Scientist: The starting design is an 85-residue minibinder against a MalT-like TPR region domain-containing protein from Streptomyces antimycoticus.

The target sequence is MADAARDQRVQAQVLYELGSTQYAMGRADDAKGFLIRAHRMRANLGDGEIRSPRWIARTLEMLGQAAEEQGHVSRASRFYKTSLEQYELINLRDAERVRQRLRKLAE

The starting binder is MDLEKLEKELEGMSLRDLMEYIKELAADNSEEAKEIYDVAFKVFDVRFYEALLEMDDEDEDDEEDDELFREALDFFSSENFSYLN

Modelled complex:
Amino acid sequence: MADAARDQRVQAQVLYELGSTQYAMGRADDAKGFLIRAHRMRANLGDGEIRSPRWIARTLEMLGQAAEEQGHVSRASRFYKTSLEQYELINLRDAERVRQRLRKLAE
Amino acid sequence: MDLEKLEKELEGMSLRDLMEYIKELAADNSEEAKEIYDVAFKVFDVRFYEALLEMDDEDEDDEEDDELFREALDFFSSENFSYLN
Repeated sequence: MADAARDQRVQAQVLYELGSTQYAMGRADDAKGFLIRAHRMRANLGDGEIRSPRWIARTLEMLGQAAEEQGHVSRASRFYKTSLEQYELINLRDAERVRQRLRKLAE
Repeated sequence: MDLEKLEKELEGMSLRDLMEYIKELAADNSEEAKEIYDVAFKVFDVRFYEALLEMDDEDEDDEEDDELFREALDFFSSENFSYLN
């Protein structure tokens, strides 16, 4: 029973990686199909990772890369700036803050 | 409650109505409201992601950003940031 959920999570990860690869190859239309399917599968699993802002920031970054490869500089810049805003909201300092607290407790 | 029926009803709402509903649910401390909030945000997350990917359509990138899309992005980020903290 738990194997079915694990299999679907693995399938979603494969679809995400396939979509990312398609974007890197300049195949944006194919990439969107894989990314949408991966996102829906992970959302249906109730996986906490789907609620992570990293997926939005990464997708915006990928959209910027695709626009840049097409020579759409203004569009690429807008996507990158929006992606950066989302990465900064994820607040890597929170991760480091928690990490440091754990290290202090172990001392 | 019937979560599949709830999801289908939520999927029929506009993105703006869904955002406003989620805000109301977030202010309600009942266990029922918390359960509905999780479902509603999942629906919003999927629909928002689909809208994001549609920005890669043939629309020109010099057009003004959709005010609704910008509001939805800010809402999504605010809710996820609060959830992660």

How does it sit?

Colleague: Its third and fourth helices lie against a largely helical target surface. Binder Phe48, Tyr49, Leu52 and Leu53 cover a hydrophobic stretch including target Leu35, Ile36, Ile56 and Leu60, while acidic binder residues pair with target Arg40, Arg51 and Arg75. Every structure and outcome here is a computed prediction, not a laboratory measurement.

Scientist: The first mutant combines F48K, D62N and Y83E. Binder Phe48 rests on target Ile56 and Tyr83 on target Arg51, while Asp62 has no steady partner. What would you expect for binding?

Colleague: Probably much weaker binding. The model finds no reliable pose. Replacing interface aromatics with charges may be costly, but the mutations can't be judged separately.

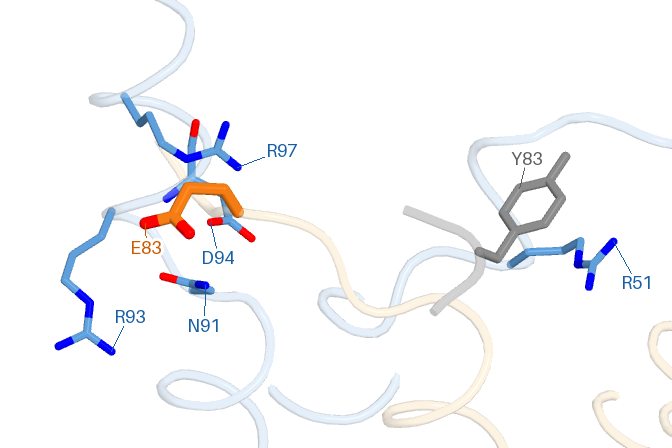
Y83E, overlaid on the earlier pose near target Arg51, Asn91 and Arg93, with the old side chain gray, the new one orange and target residues blue. The close-ups each come from a single predicted structure, whose polar contacts are dashed; the text follows the consensus of the predictions, so the two can differ.

Scientist: Does F48D alone, replacing that ring on target Ile56, tighten or loosen the modelled complex?

Colleague: It loosens it, and the pose is again uncertain. A carboxylate presumably makes a poor cover for isoleucine's hydrocarbon side chain.

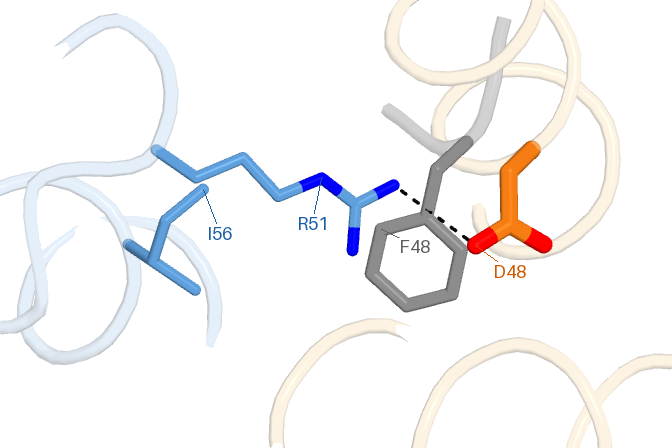
F48D with target Arg51 and Ile56.

Scientist: Next are F41Y, D45S and V46I. Binder Phe41 lies against target Arg51, Asp45 hydrogen-bonds to target His39, and Val46 grazes target His39, Arg40 and Ala43. Is predicted binding improved?

Colleague: Yes, and this becomes the current lead. Binder Tyr41 and Ser45 both reach target Ile50, Ser45 retains hydrogen bonding to His39, and Ile46 packs against target Arg40 and Ala43. Closer packing may explain the gain, though no single mutation can take credit.

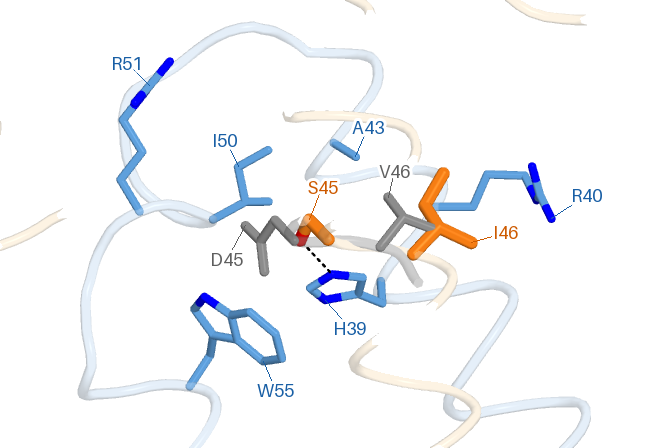
D45S and V46I with target His39, Arg40, Ala43 and Ile50.

Scientist: What would you expect from F48V, where the binder's ring still touches target Ile56?

Colleague: A large predicted loss. Valine meets target Trp55 instead, and binder Tyr49 loses its hydrogen bond to target Thr59. Since aspartate also fares poorly, I infer that this site needs bulk as well as hydrophobicity.

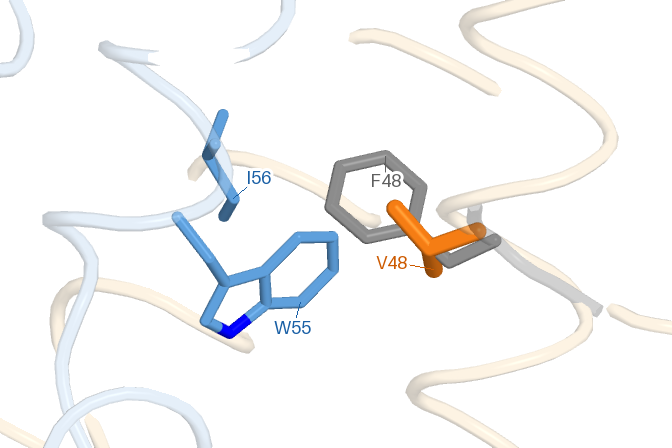
F48V with target Trp55 and Ile56.

Scientist: Take D56A, R70D and F76A. Binder Asp56 bonds with target Tyr23 and Arg75, Arg70 pairs with target Glu85, and Phe76 covers target Arg51, Ser52, Pro53 and Ile56. Tighter or looser?

Colleague: Far looser in the model. Binder Ala56 keeps a backbone bond to Arg75 but cannot make the polar side-chain contacts, Asp70 has no steady partner, and Ala76 only brushes Ile56. Any of these losses could contribute.

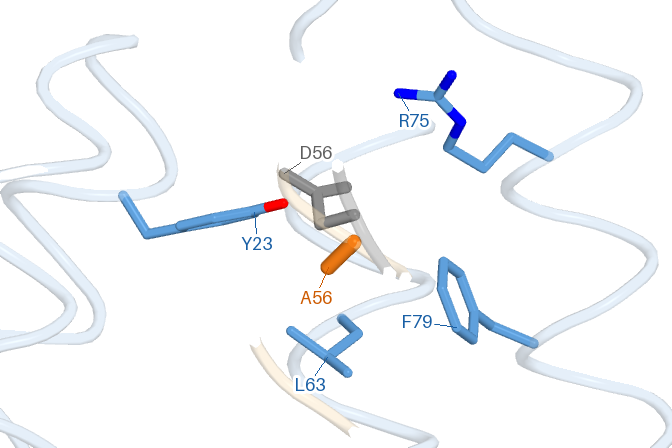
D56A with target Tyr23, Leu63, Arg75 and Phe79.

Scientist: How about D57E with E60L? Binder Asp57 forms a salt bridge with target Lys32 and a backbone bond with Arg75, which also pairs with binder Glu60. Does this beat the current lead?

Colleague: No, predicted binding declines. Glu57 keeps the Lys32 bridge but approaches the negative target Asp29. Leu60 packs against target Arg75, Arg78 and Phe79, which may not repay the lost charge pair.

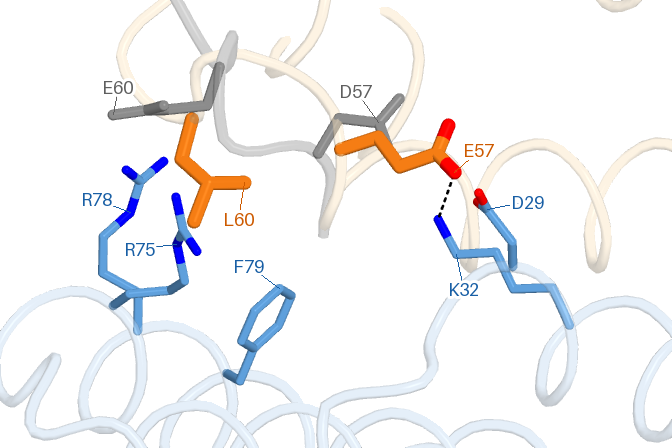
D57E and E60L with target Asp29, Lys32, Arg75, Arg78 and Phe79.

Scientist: Now Y49W and L73G. Binder Tyr49 lies on target Leu35, Ile36 and His39 and hydrogen-bonds to Thr59, while Leu73 touches target Gln86. What should happen to binding?

Colleague: It probably weakens greatly. The tryptophan reaches toward target Trp55, Ile56 and Leu60, the Thr59 bond disappears, and binder Phe48 leaves Ile56. The larger ring may crowd its neighbour, or glycine may destabilize the fourth helix.

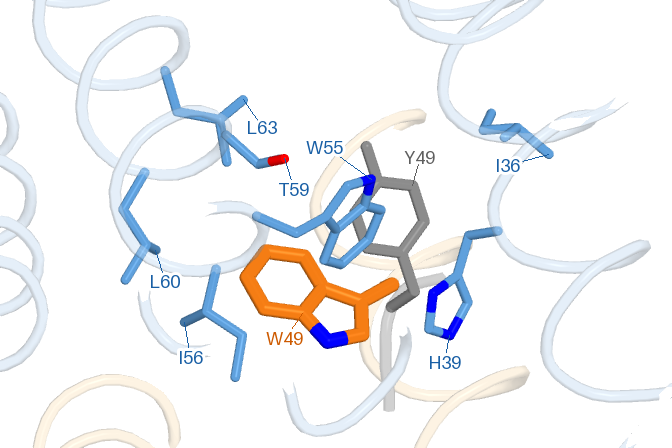
Y49W with target His39, Trp55, Ile56, Thr59 and Leu60.

Scientist: Binder Leu53 nestles against target Lys32, Leu35 and Ile36. Does L53N tighten or loosen the modelled complex?

Colleague: It loosens it sharply. The pose shifts, and asparagine holds on to Ile36 alone. A polar amide seems ill suited to a pocket lined by aliphatic side chains and a lysine's hydrocarbon stem.

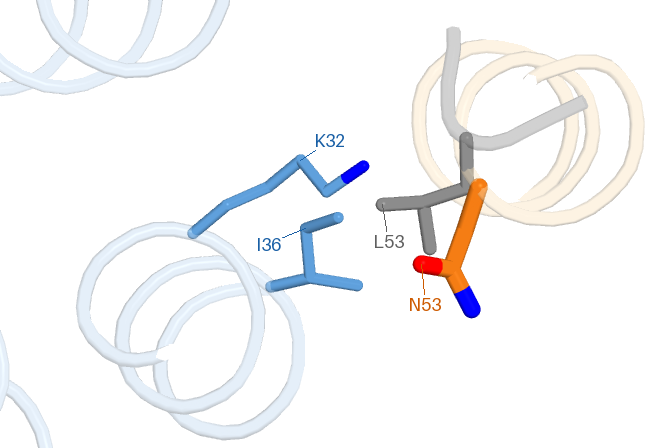
L53N with target Lys32 and Ile36, the old binder overlaid on the new pose.

Scientist: Consider Y49H and S77T. Binder Tyr49 has those same contacts, including the bond to target Thr59, and Ser77 hydrogen-bonds to target Gln86. Any improvement over the current lead?

Colleague: Yes, predicted binding improves, so both mutations carry forward. Both hydrogen bonds go, but binder His49 packs against target Leu35, His39 and Trp55. Binder Phe48 and Leu52 now reach Trp55 too, and Tyr41 bonds to the backbone of target Ile50. The smaller ring may allow a closer fit, though its effect isn't separated from the threonine's.

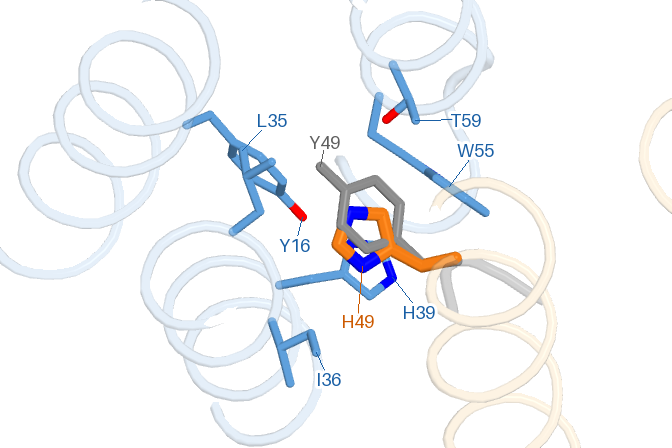
Y49H with target Leu35, Ile36, His39, Trp55 and Thr59.

Scientist: What would you expect from M55Y with Y83E? Binder Met55 touches target Phe79 and makes a backbone bond to Arg75, and Tyr83 rests on target Arg51.

Colleague: Probably far weaker binding, with no dependable pose. Both mutants containing Y83E fare badly, hinting that a charge cannot replace that ring, but neither isolates it.

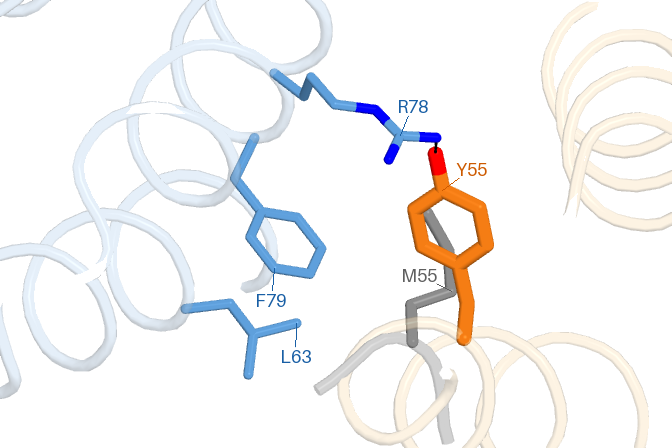
M55Y with target Leu63, Arg78 and Phe79.

Scientist: Next come I46L, T77V and L84F. Binder Ile46 meets target Arg40 and Ala43, Thr77 skims target Gln86, and Leu84 sits on target Pro53 and Leu89. Which way does the modelled complex go?

Colleague: It becomes much looser. Binder Leu46 trades Ala43 for target His39, Val77 picks up Leu89, and Phe84 gives up its predecessor's packing and scarcely reaches target Arg51. All remain nonpolar or become so, suggesting that shape matters here.

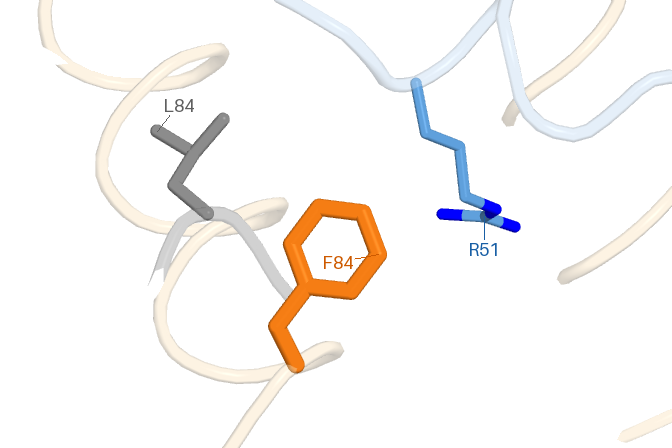
L84F with target Arg51, the old binder overlaid on the new pose.

Scientist: M55A and R70L alter the binder methionine on target Phe79 and the arginine paired with target Glu85. Is predicted binding better than the current lead's?

Colleague: No, it falls steeply, and the model cannot place the binder confidently. Lost packing or the lost salt bridge could be responsible.

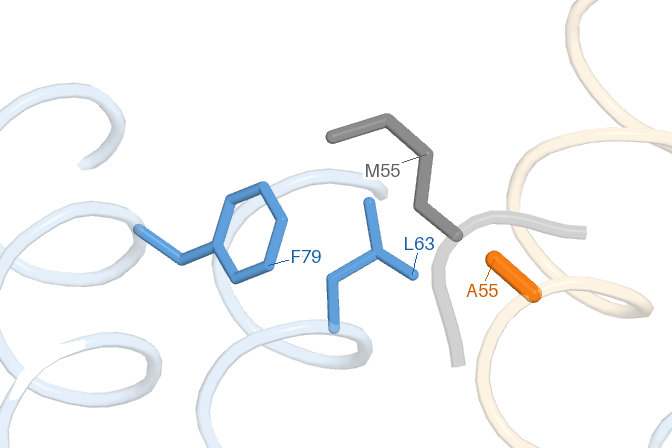
M55A with target Leu63 and Phe79.

Scientist: Binder Glu79 only grazes target Arg51. What would E79A do to binding, if anything?

Colleague: The prediction is a large drop. Alanine has no steady partner, the pose moves, and binder Phe48 comes off target Trp55 and Ile56. The faint original contact doesn't explain so large an effect.

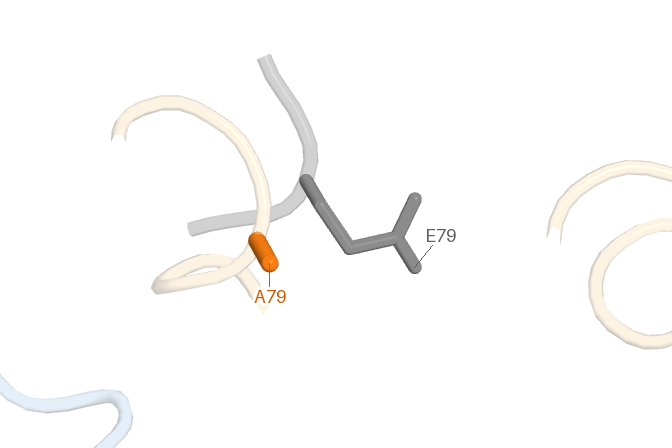
E79A, the old binder overlaid on the new pose, with no target residue close enough to draw.

Scientist: Binder Asn80 hydrogen-bonds to and packs against target Arg51. Does N80R tighten or loosen things?

Colleague: It greatly loosens the modelled complex. The new arginine finds no lasting contact, and binder Tyr41 loses target Ile50. A long, positive side chain is probably a poor substitute for a compact hydrogen-bonding partner beside Arg51.

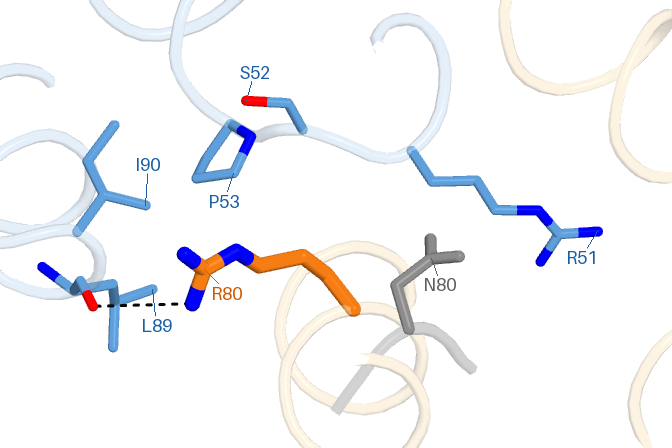
N80R with target Arg51, Ser52, Pro53, Leu89 and Ile90.

Scientist: Now F76A by itself. That binder ring spans target Arg51, Ser52, Pro53, Trp55 and Ile56. Does it improve on the current lead?

Colleague: No, predicted binding is far worse. Alanine merely brushes Ile56, and its methyl group likely leaves this broad patch uncovered. This mutation could have been enough to account for the earlier decline with D56A and R70D.

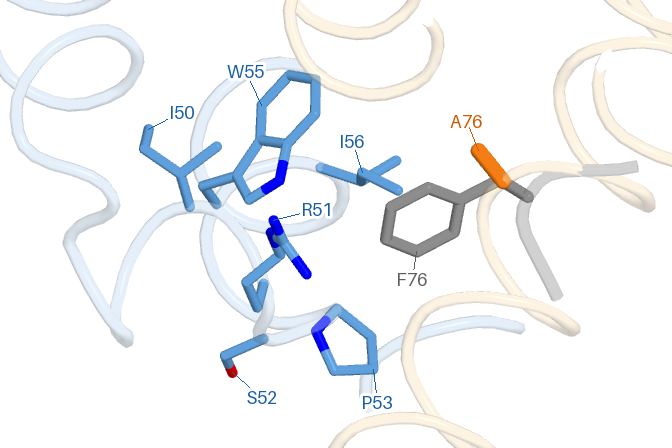
F76A with target Arg51, Ser52, Pro53, Trp55 and Ile56.

Scientist: Binder Leu52 contacts target Trp55, Ile56, Thr59 and Leu60. What do you expect of L52I?

Colleague: Probably stronger binding, making this the current lead. Isoleucine keeps Ile56, Thr59 and Leu60 but loses Trp55. Its branching may fit better, although the contacts don't explain the gain.

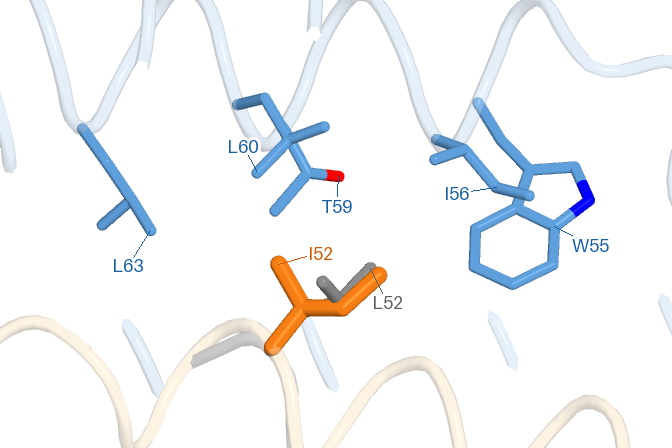
L52I with target Trp55, Ile56, Thr59 and Leu60.

Scientist: Take D59G and N80G. Binder Asp59 is in a loop with no steady partner, and Asn80 bonds to target Arg51. Is the modelled complex tighter or looser?

Colleague: Considerably looser. Gly59 hardly touches target Arg75, Gly80 hardly touches Arg51, and binder Phe76 slips off target Ser52 and Pro53. The missing hydrogen bond or added backbone flexibility may be the cause.

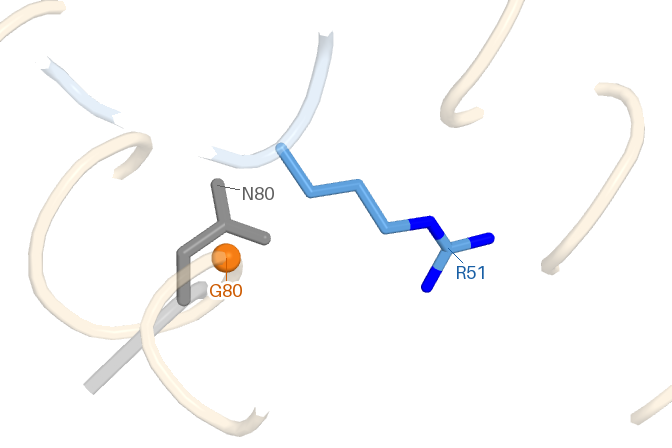
N80G with target Arg51.

Scientist: What about D56A, D61E and N80A? Binder Asp56 now bonds with target Tyr23 and Lys32, Asp61 pairs with target Arg75 and Arg78, and Asn80 holds target Arg51. Do they improve predicted binding?

Colleague: No, it declines sharply. Binder Ala56 touches target Leu63 and Phe79, Ala80 touches target Pro53, and Glu61 makes no steady contact despite keeping its charge. The modest new packing apparently cannot replace the lost polar bonds.

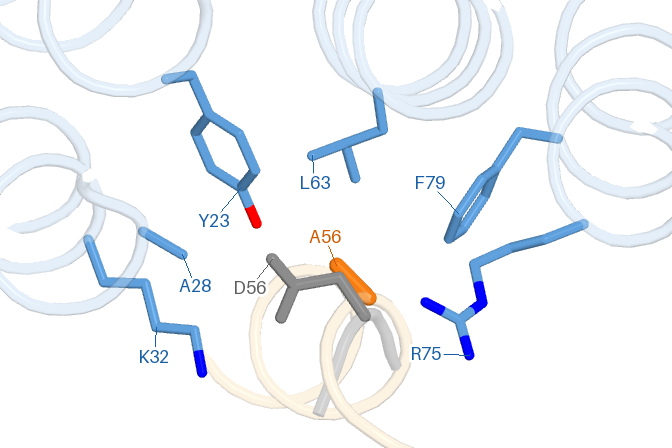
D56A with target Tyr23, Lys32, Leu63, Arg75 and Phe79.

Scientist: Then Y37V, L53I and N80Y. Binder Tyr37 and Asn80 both hydrogen-bond to target Arg51. Binder Leu53 packs on target Lys32, Leu35, Ile36 and Thr59, with a backbone bond to Lys32. Your expectation?

Colleague: Probably much weaker binding. Val37 loses steady contact, and Ile53 loses Thr59 and the backbone bond. Tyr80 spreads across target Arg51, Ser52, Pro53 and Ile90 without the hydrogen bond. Losing polar partners for Arg51 is a plausible cause, though it isn't isolated.

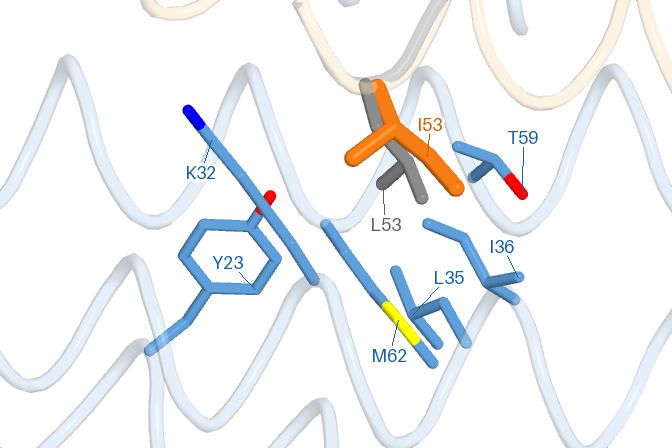
L53I with target Lys32, Leu35, Ile36 and Thr59.

Scientist: Which design is best overall?

Colleague: The one carrying F41Y, D45S, V46I, Y49H, L52I and S77T. It has a confidently modelled interface and is predicted to bind far better than the starting design.

Its sequence is MDLEKLEKELEGMSLRDLMEYIKELAADNSEEAKEIYDVAYKVFSIRFHEAILEMDDEDEDDEEDDELFREALDFFTSENFSYLN

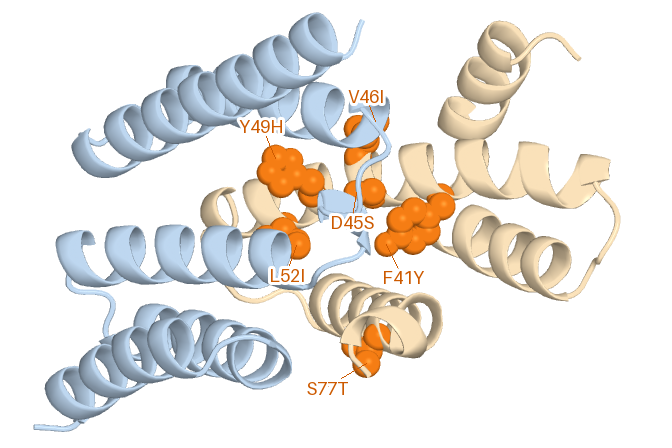
The whole final complex, with the target pale blue, the binder pale orange and side chains that differ from the start as orange spheres.

Scientist: So what does this target want from a binder?

Colleague: The predictions favor a closely fitted hydrophobic core. Single mutations support large aromatics at binder positions 48 and 76, over target Trp55 and Ile56, isoleucine at 52 against target Thr59 and Leu60, and leucine at 53 against target Leu35 and Ile36. Binder Tyr41, Ser45, Ile46 and His49 suit the surface around target His39 and Ile50, though that evidence comes from combined mutations.

Around the core, the predictions favor a compact hydrogen-bonding side chain, Asn80, beside target Arg51, and keeping binder Glu79, for reasons that remain unclear. More tentatively, they favor retaining binder Met55 and Tyr83, aspartates facing target Lys32, Arg75 and Arg78, and binder Arg70 opposite target Glu85. Avoid shrinking the core aromatics, putting charges or amides on the hydrophobic patch, and trading the rim's hydrogen bonds and salt bridges for extra packing.